Student: A tyrosine on one of the target's helices offers a broad ring to pack against. How does this nanobody meet it?

Target, the CRISPR-associated endoribonuclease Cas2 from Alphaproteobacteria: MAYFVVSYDLQDEKDYPELWEEMDRLKAVKCLLSMYLVELNSTAKDVREHLSSYIDQDDRLMVIEFSKKPSYQKALAGTNNWVNPRFN

Starting nanobody, numbered sequentially: QVQLQESGGGLVQAGGSLRLSCAASGTTYSIISMGWYRQAPGKEREFVATISISGFTFYADSVKGRFTISRDNAKNTVYLQMNSLKPEDTAVYYCAVLIRGDRIRRYWGQGTQVTVSS

Structure prediction before any mutation:
């Protein structure tokens, strides 16, 4: 299992319900307005390729694998519940 | 009107194999992702596998190494080769596709039953 940061720039005025449903299915947590954390048995390249099916061709997407506890301030609700069990 | 035609389900003994197929029609838009979900009685529908238009595959951990997804873009058809089947693979298998129109939308097939006996 590995941890990933997923950050994106989506087109204004478009709706992406299938993307949000997929993030929920993957048990990802939205930690900032355009950023998710997720745990998957995968690689950053494969996660990016998978998620690229859920966005338009002009949308921007970056996936970063990480291994150390993230440091954050005023992250969105649920972030502590995702981070704390994974980084005792 | 997007139409998904599933086939290949049935009854098989544990350790056996099945191949599911799903053909998509009724759209002029590109089908950017094709895949399979399954639902066992009393459980939520769960992800099995997807394949992108470029051929990238993504699998649920429970089926990695046993199931293989593939697609024929000319026929808008996705396949799921299921090997080393176990009783816990028993479920209704649903074809699902993502189509980029005015927005990206998922469409579902009606499902095909797979039953794995011990």

Tutor: That is Tyr54, met by the binder's Leu98 and Ile104. Every structure and outcome here is computed, not measured. Each variant is compared with the template, the best design so far.

Student: What about S33A, F58Y and G101R? The binder's Ser33 grazes target Ser53, Phe58 packs on His50, and Gly101 has no steady partner.

Tutor: The modelled interaction gets weaker. No reliable pose emerges, so the cause is unclear.

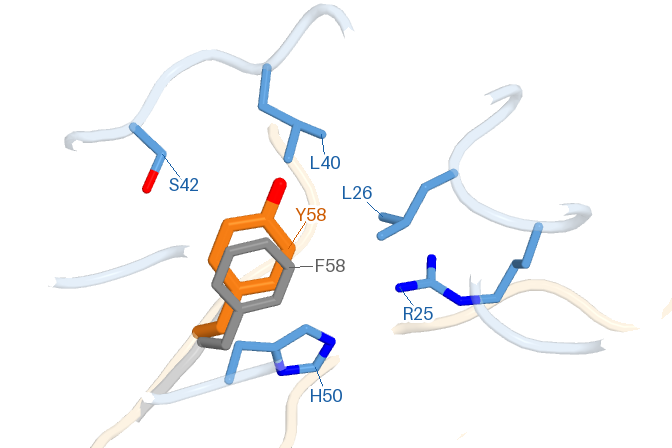
F58Y on the template's pose near Arg25, Leu26 and His50, with the old side chain gray, the new orange and target residues blue. Dashes in these pictures mark polar contacts in a single prediction; the description keeps to bonds found in a majority of the models.

Student: And F58Y with S54G and R100T? The binder's Ser54 lacks steady contacts, while Arg100 hydrogen-bonds to the backbone of target Ile55.

Tutor: This falls far behind in the prediction, with no settled pose. Threonine may be too short to reach that backbone.

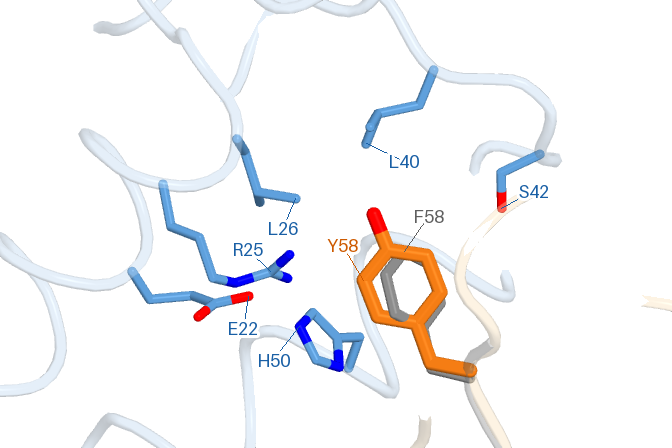
F58Y on the template's pose near target Arg25, Leu26 and His50.

Student: M34A, S54G and R106P? Of these binder residues, only Arg106 holds the target, through salt bridges to Glu18 and Glu21 and a backbone hydrogen bond to Glu18.

Tutor: The modelled interaction is much weaker and the placement uncertain. Proline has neither a charge nor a backbone NH, which could matter, though three things change together.

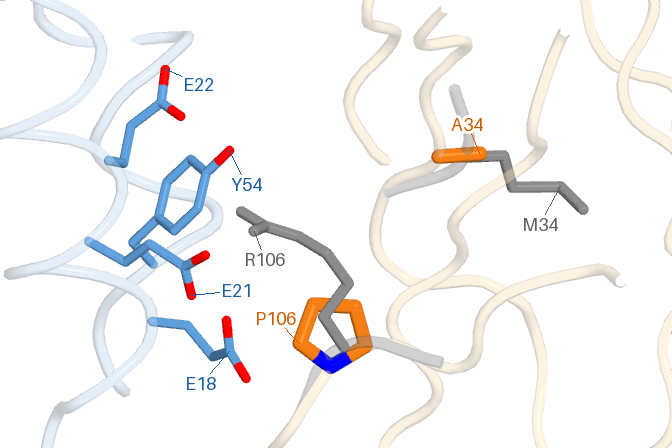
R106P and M34A on the template's pose, with target Glu18 and Glu21.

Student: Suppose S33P, F58N and R100W replace the residues touching target Ser53, His50 and Ile55?

Tutor: The variant comes out far behind in the prediction. With no dependable pose, I can't separate the effects of a stiffer loop, a lost ring and a bulky tryptophan.

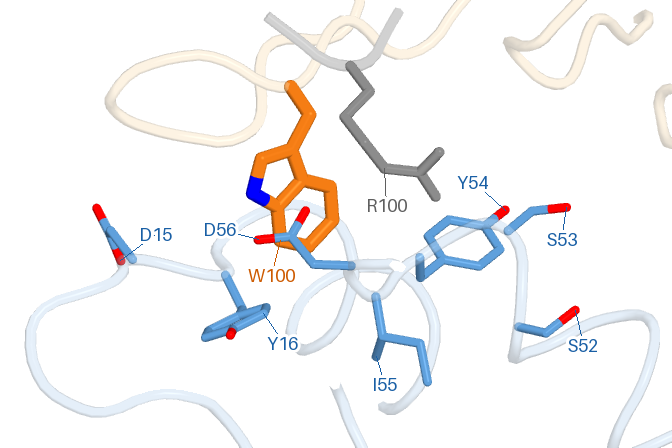
R100W on the template's pose near target Ser53, Ile55 and Asp56.

Student: How about S54G with L98R, changing a leucine that lies against target Tyr54?

Tutor: It is behind in the prediction and finds no clear pose. A long, charged side chain may fit poorly in that greasy contact.

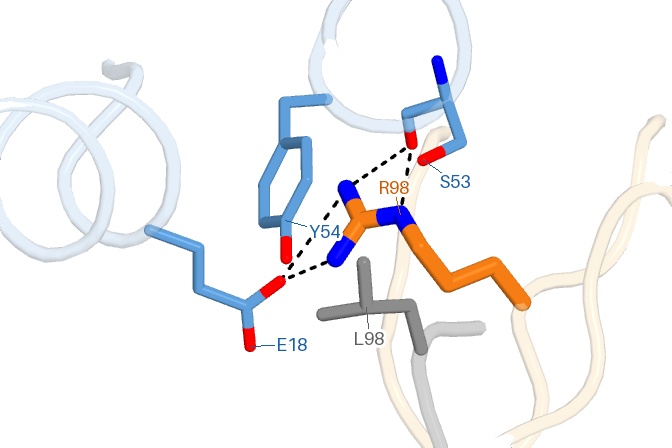
L98R near target Glu18, Ser53 and Tyr54.

Student: S33R, R100K and I104T? The first two positions touch target Ser53 and Ile55, and Ile104 packs on Tyr54 and Ile55.

Tutor: The modelled interaction weakens sharply, leaving no trustworthy pose. Threonine offers less nonpolar surface than isoleucine, but any of the edits could be responsible.

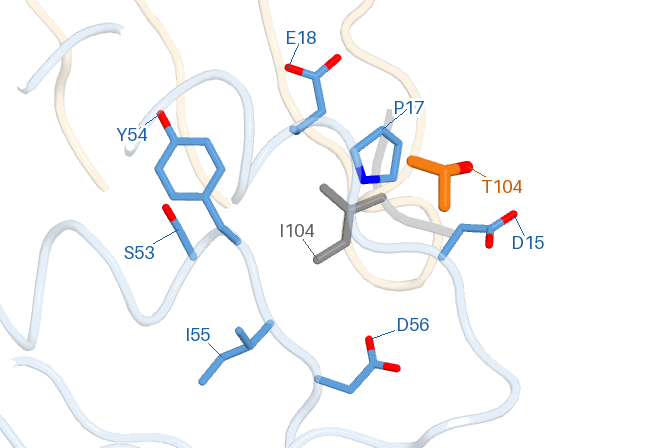
I104T near target Glu18, Tyr54 and Ile55.

Student: What does F58L do alone, at the ring resting on target His50?

Tutor: It puts the design far behind in the prediction, without a firm pose. Leucine is still hydrophobic, so the ring's size or flatness probably matters.

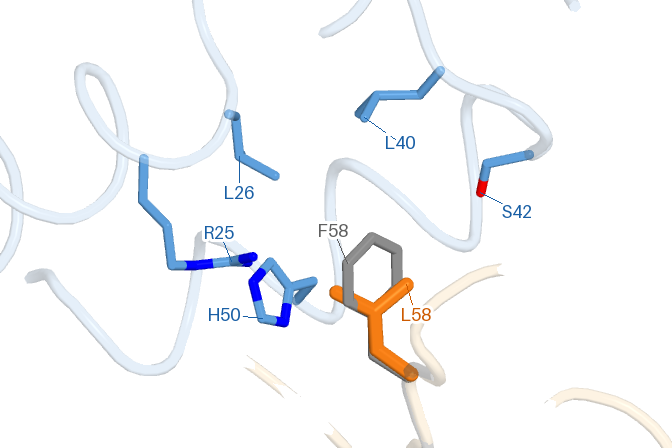
F58L on the template's pose near target Leu26, Leu40 and His50.

Student: And R100H alone, where arginine bonds to the target's Ile55 backbone?

Tutor: A much weaker modelled interaction results, with the pose unresolved. Histidine is shorter and mostly neutral, so it may lack the reach or the charge.

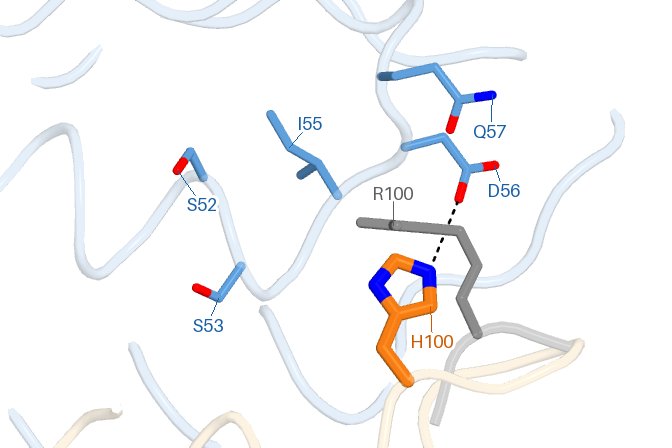
R100H near target Ser53, Ile55 and Asp56.

Student: Take S33Y, F56N and I104H. Ser33 and Ile104 sit by target Ser53 and Tyr54, and the binder's Phe56 lies across Asp46, Glu49 and His50.

Tutor: Together they land far behind in the prediction. No convincing pose forms, perhaps because two hydrophobic contacts turn polar.

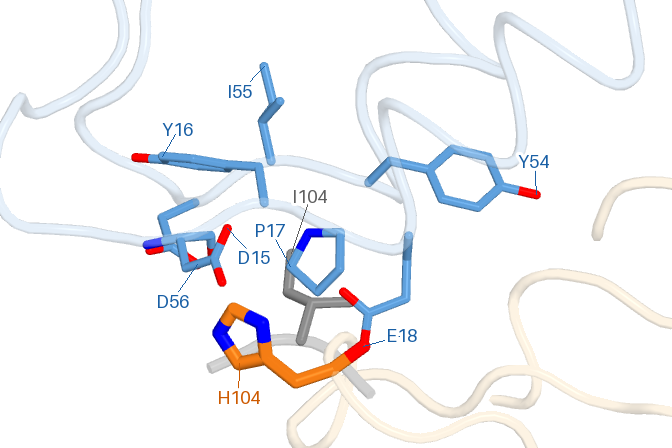
I104H near target Glu18, Tyr54 and Ile55.

Student: What if R100Y alone replaces the arginine reaching target Ile55?

Tutor: The modelled interaction gets far weaker, with no definite pose. Tyrosine can donate a hydrogen bond, so this failure and histidine's suggest a need for something flexible and positive.

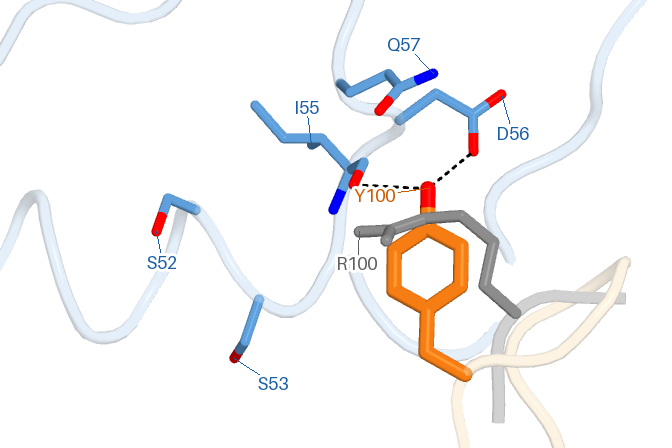
R100Y near target Ser53, Ile55 and Asp56.

Student: S52G with F58Y? The binder's Ser52 brushes target Ser53, and Phe58 is on His50.

Tutor: This comes out far ahead in the prediction and becomes the template. The pose shifts: Gly52 skims His50, while Tyr58 packs on target Arg25, Leu26 and Leu40 and hydrogen-bonds to Leu26's backbone. The binder's Phe56 leaves Asp46 and Glu49 and gains Leu26, Ile32 gains Tyr54, Thr50 meets Arg25, and Lys64 lets go of Asn41.

Student: Why, when earlier variants carry F58Y too?

Tutor: Its partners differ. Glycine may give the CDR2 loop room to seat its rings on the target's leucines, but neither edit is tested alone.

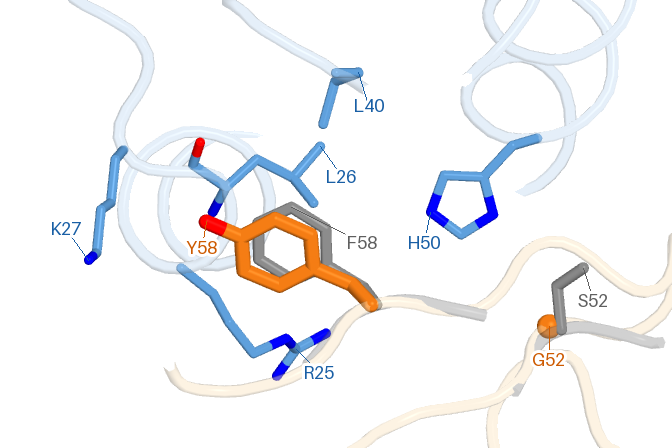
F58Y and S52G, with the old binder laid onto the new pose, near target Arg25, Leu26, Leu40 and His50.

Student: From there, S54L, F56E and Y58L? Ser54 lightly touches target Glu49 and His50, Phe56 covers Leu26, Leu40 and His50, and Tyr58 shares those leucines.

Tutor: The modelled interaction becomes much weaker, and no pose is credible. Removing both rings and placing a charge by the leucines probably spoils the packing.

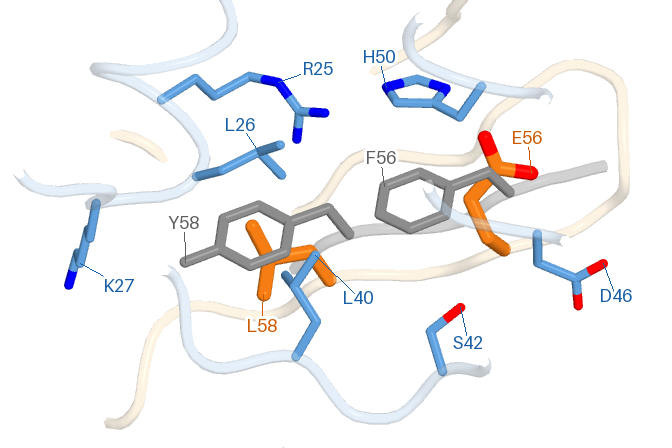
F56E and Y58L near target Leu26, Leu40 and His50.

Student: What of I32E, in CDR1, where isoleucine packs on target Ser53 and Tyr54?

Tutor: It trails far behind in the prediction. Glu32 packs on and hydrogen-bonds to Ser53 but loses Tyr54, and the binder's Arg100 loses a salt bridge to Asp56. New backbone bonds from Tyr58 to Arg25 and Arg100 to Ser52, and Leu98's packing on Glu18, don't compensate. This spot seems to prefer nonpolar cover.

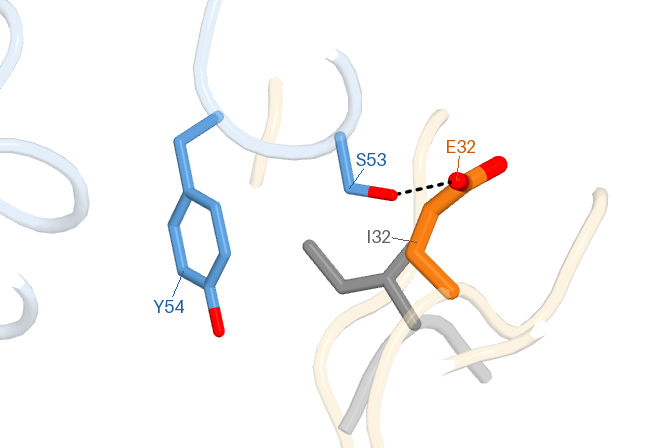
I32E beside target Ser53 and Tyr54.

Student: And I32N with Y58H, changing that isoleucine and the tyrosine on target Arg25, Leu26 and Leu40?

Tutor: The modelled interaction is far weaker, in a different pose. Asn32 packs on His50 and bonds to Tyr54, while His58 moves to Ser52 and Gln57, bonding to the Ser52 and Ile55 backbones. These polar contacts apparently can't replace the leucine patch.

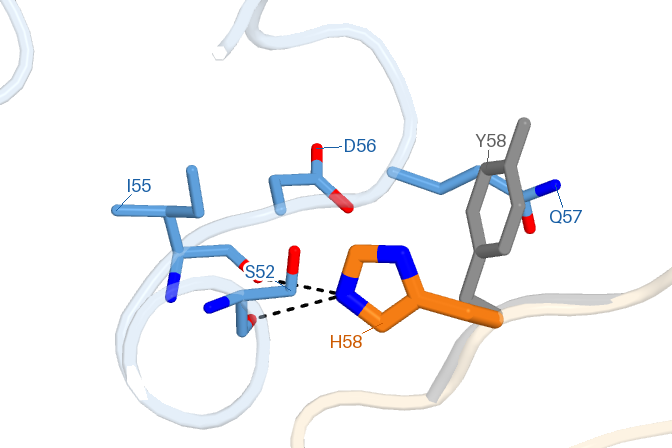
Y58H, with the old binder laid onto the new pose, near target Ser52, Ile55 and Gln57.

Student: S33G with Y58R? Ser33 now just grazes target Arg25 and Tyr54, and Tyr58 sits on the leucines.

Tutor: That pair ends up far behind in the prediction, lacking a stable pose. Arginine would bring positive charge near the target's Arg25 and Lys27, a plausible penalty.

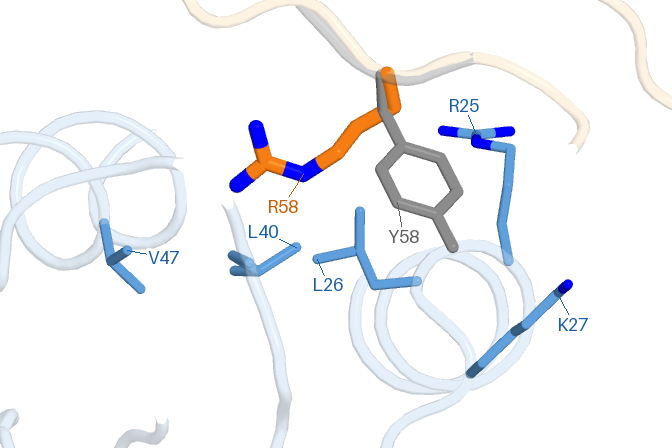
Y58R on the template's pose near target Arg25, Leu26, Lys27 and Leu40.

Student: S54T, R100K and G101R? Ser54 brushes target Glu49 and His50, Arg100 bonds to the Ser53 and Ile55 backbones and pairs with Asp56, and Gly101 has no steady contact.

Tutor: The modelled interaction gets stronger, making this the template. Thr54 packs on Glu49, Lys100 keeps both backbone bonds without the salt bridge, and Arg101 finds no steady partner. Threonine's extra methyl may help, though no edit is isolated. Lysine is evidently tolerated here, despite appearing in an earlier losing variant.

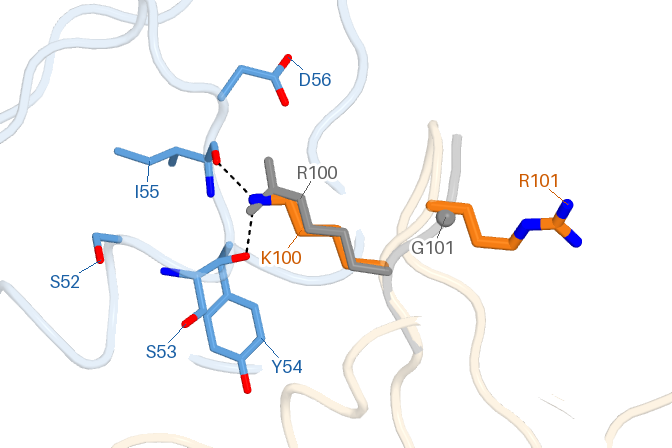
R100K and G101R near target Ser53, Ile55 and Asp56.

Student: T54S, L98F and R106G? Thr54 is on target Glu49, Leu98 on Tyr54, and Arg106 pairs with Glu21 while lying near the like-charged Arg25.

Tutor: In the prediction they fall far behind, with no assured pose. Any relief from repulsion may be outweighed by the lost salt bridge and altered packing.

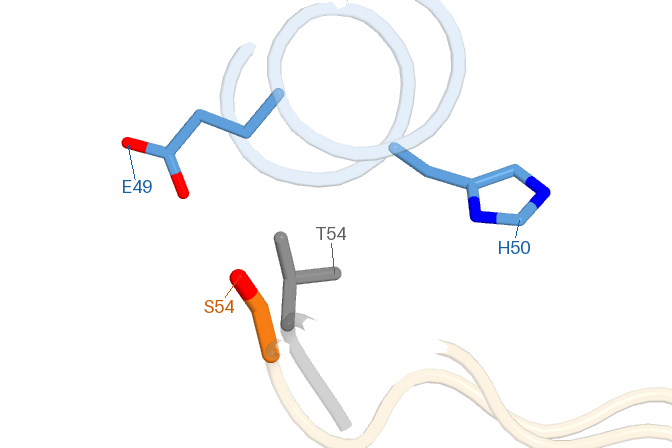
T54S on the template's pose beside target Glu49 and His50.

Student: And T57I, at a binder threonine with no steady target contact?

Tutor: It comes out ahead in the prediction and is kept. Ile57 has no steady contact either, and Arg106 loses its bridge to Glu21, so the contacts don't explain the gain. Isoleucine might steady the stretch between Phe56 and Tyr58.

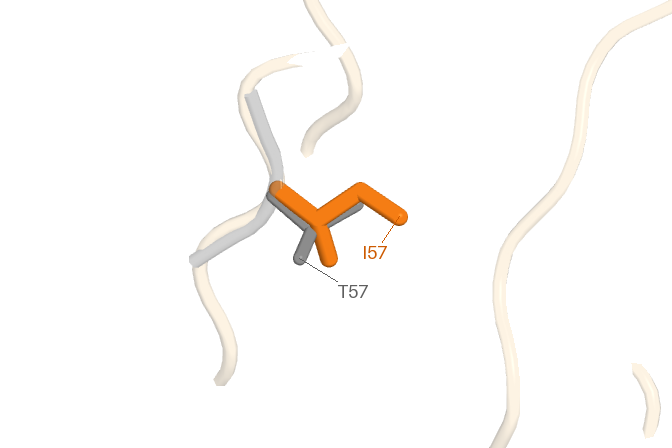
T57I, with no target residue close enough to draw.

Student: Which design is best overall?

Tutor: That one, carrying S52G, S54T, T57I, F58Y, R100K and G101R. It is far ahead of the start in the prediction, with a confidently modelled interface.

Final nanobody: QVQLQESGGGLVQAGGSLRLSCAASGTTYSIISMGWYRQAPGKEREFVATIGITGFIYYADSVKGRFTISRDNAKNTVYLQMNSLKPEDTAVYYCAVLIKRDRIRRYWGQGTQVTVSS

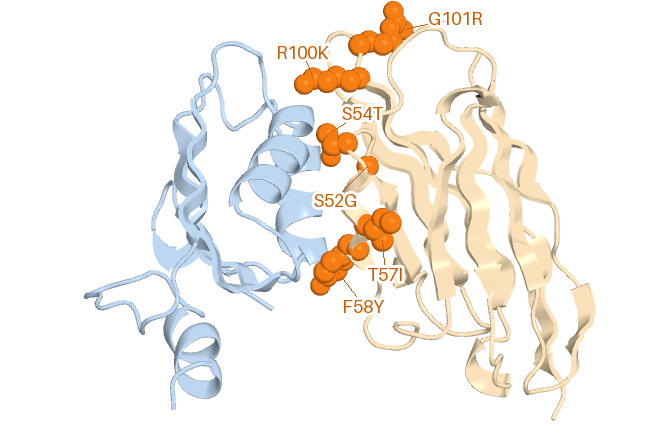
The final complex, with the target pale blue, the binder pale orange and side chains that differ from the start as orange spheres.

Student: So what does this target want?

Tutor: The predictions favor two hydrophobic patches. The target's Leu26, Leu40 and His50 take aromatic rings, the binder's Phe56 and Tyr58, best in the company of Gly52 and Thr54. Target Tyr54 takes the aliphatic Ile32, Leu98 and Ile104.

Around these, the Ser53 and Ile55 backbones suit a flexible, positive donor such as Lys100 or Arg100. The binder's Arg106 pairs with Glu18 and Asp61 with Lys27, while framework residues Tyr37 and Phe47 join Thr50 against target Arg25.

The predictions disfavor glutamate at binder position 32, histidine or tyrosine at 100, and leucine at 58. Less certainly, since those edits come in groups, they argue against polar replacements at 56, 98 and 104, and against removing Arg106.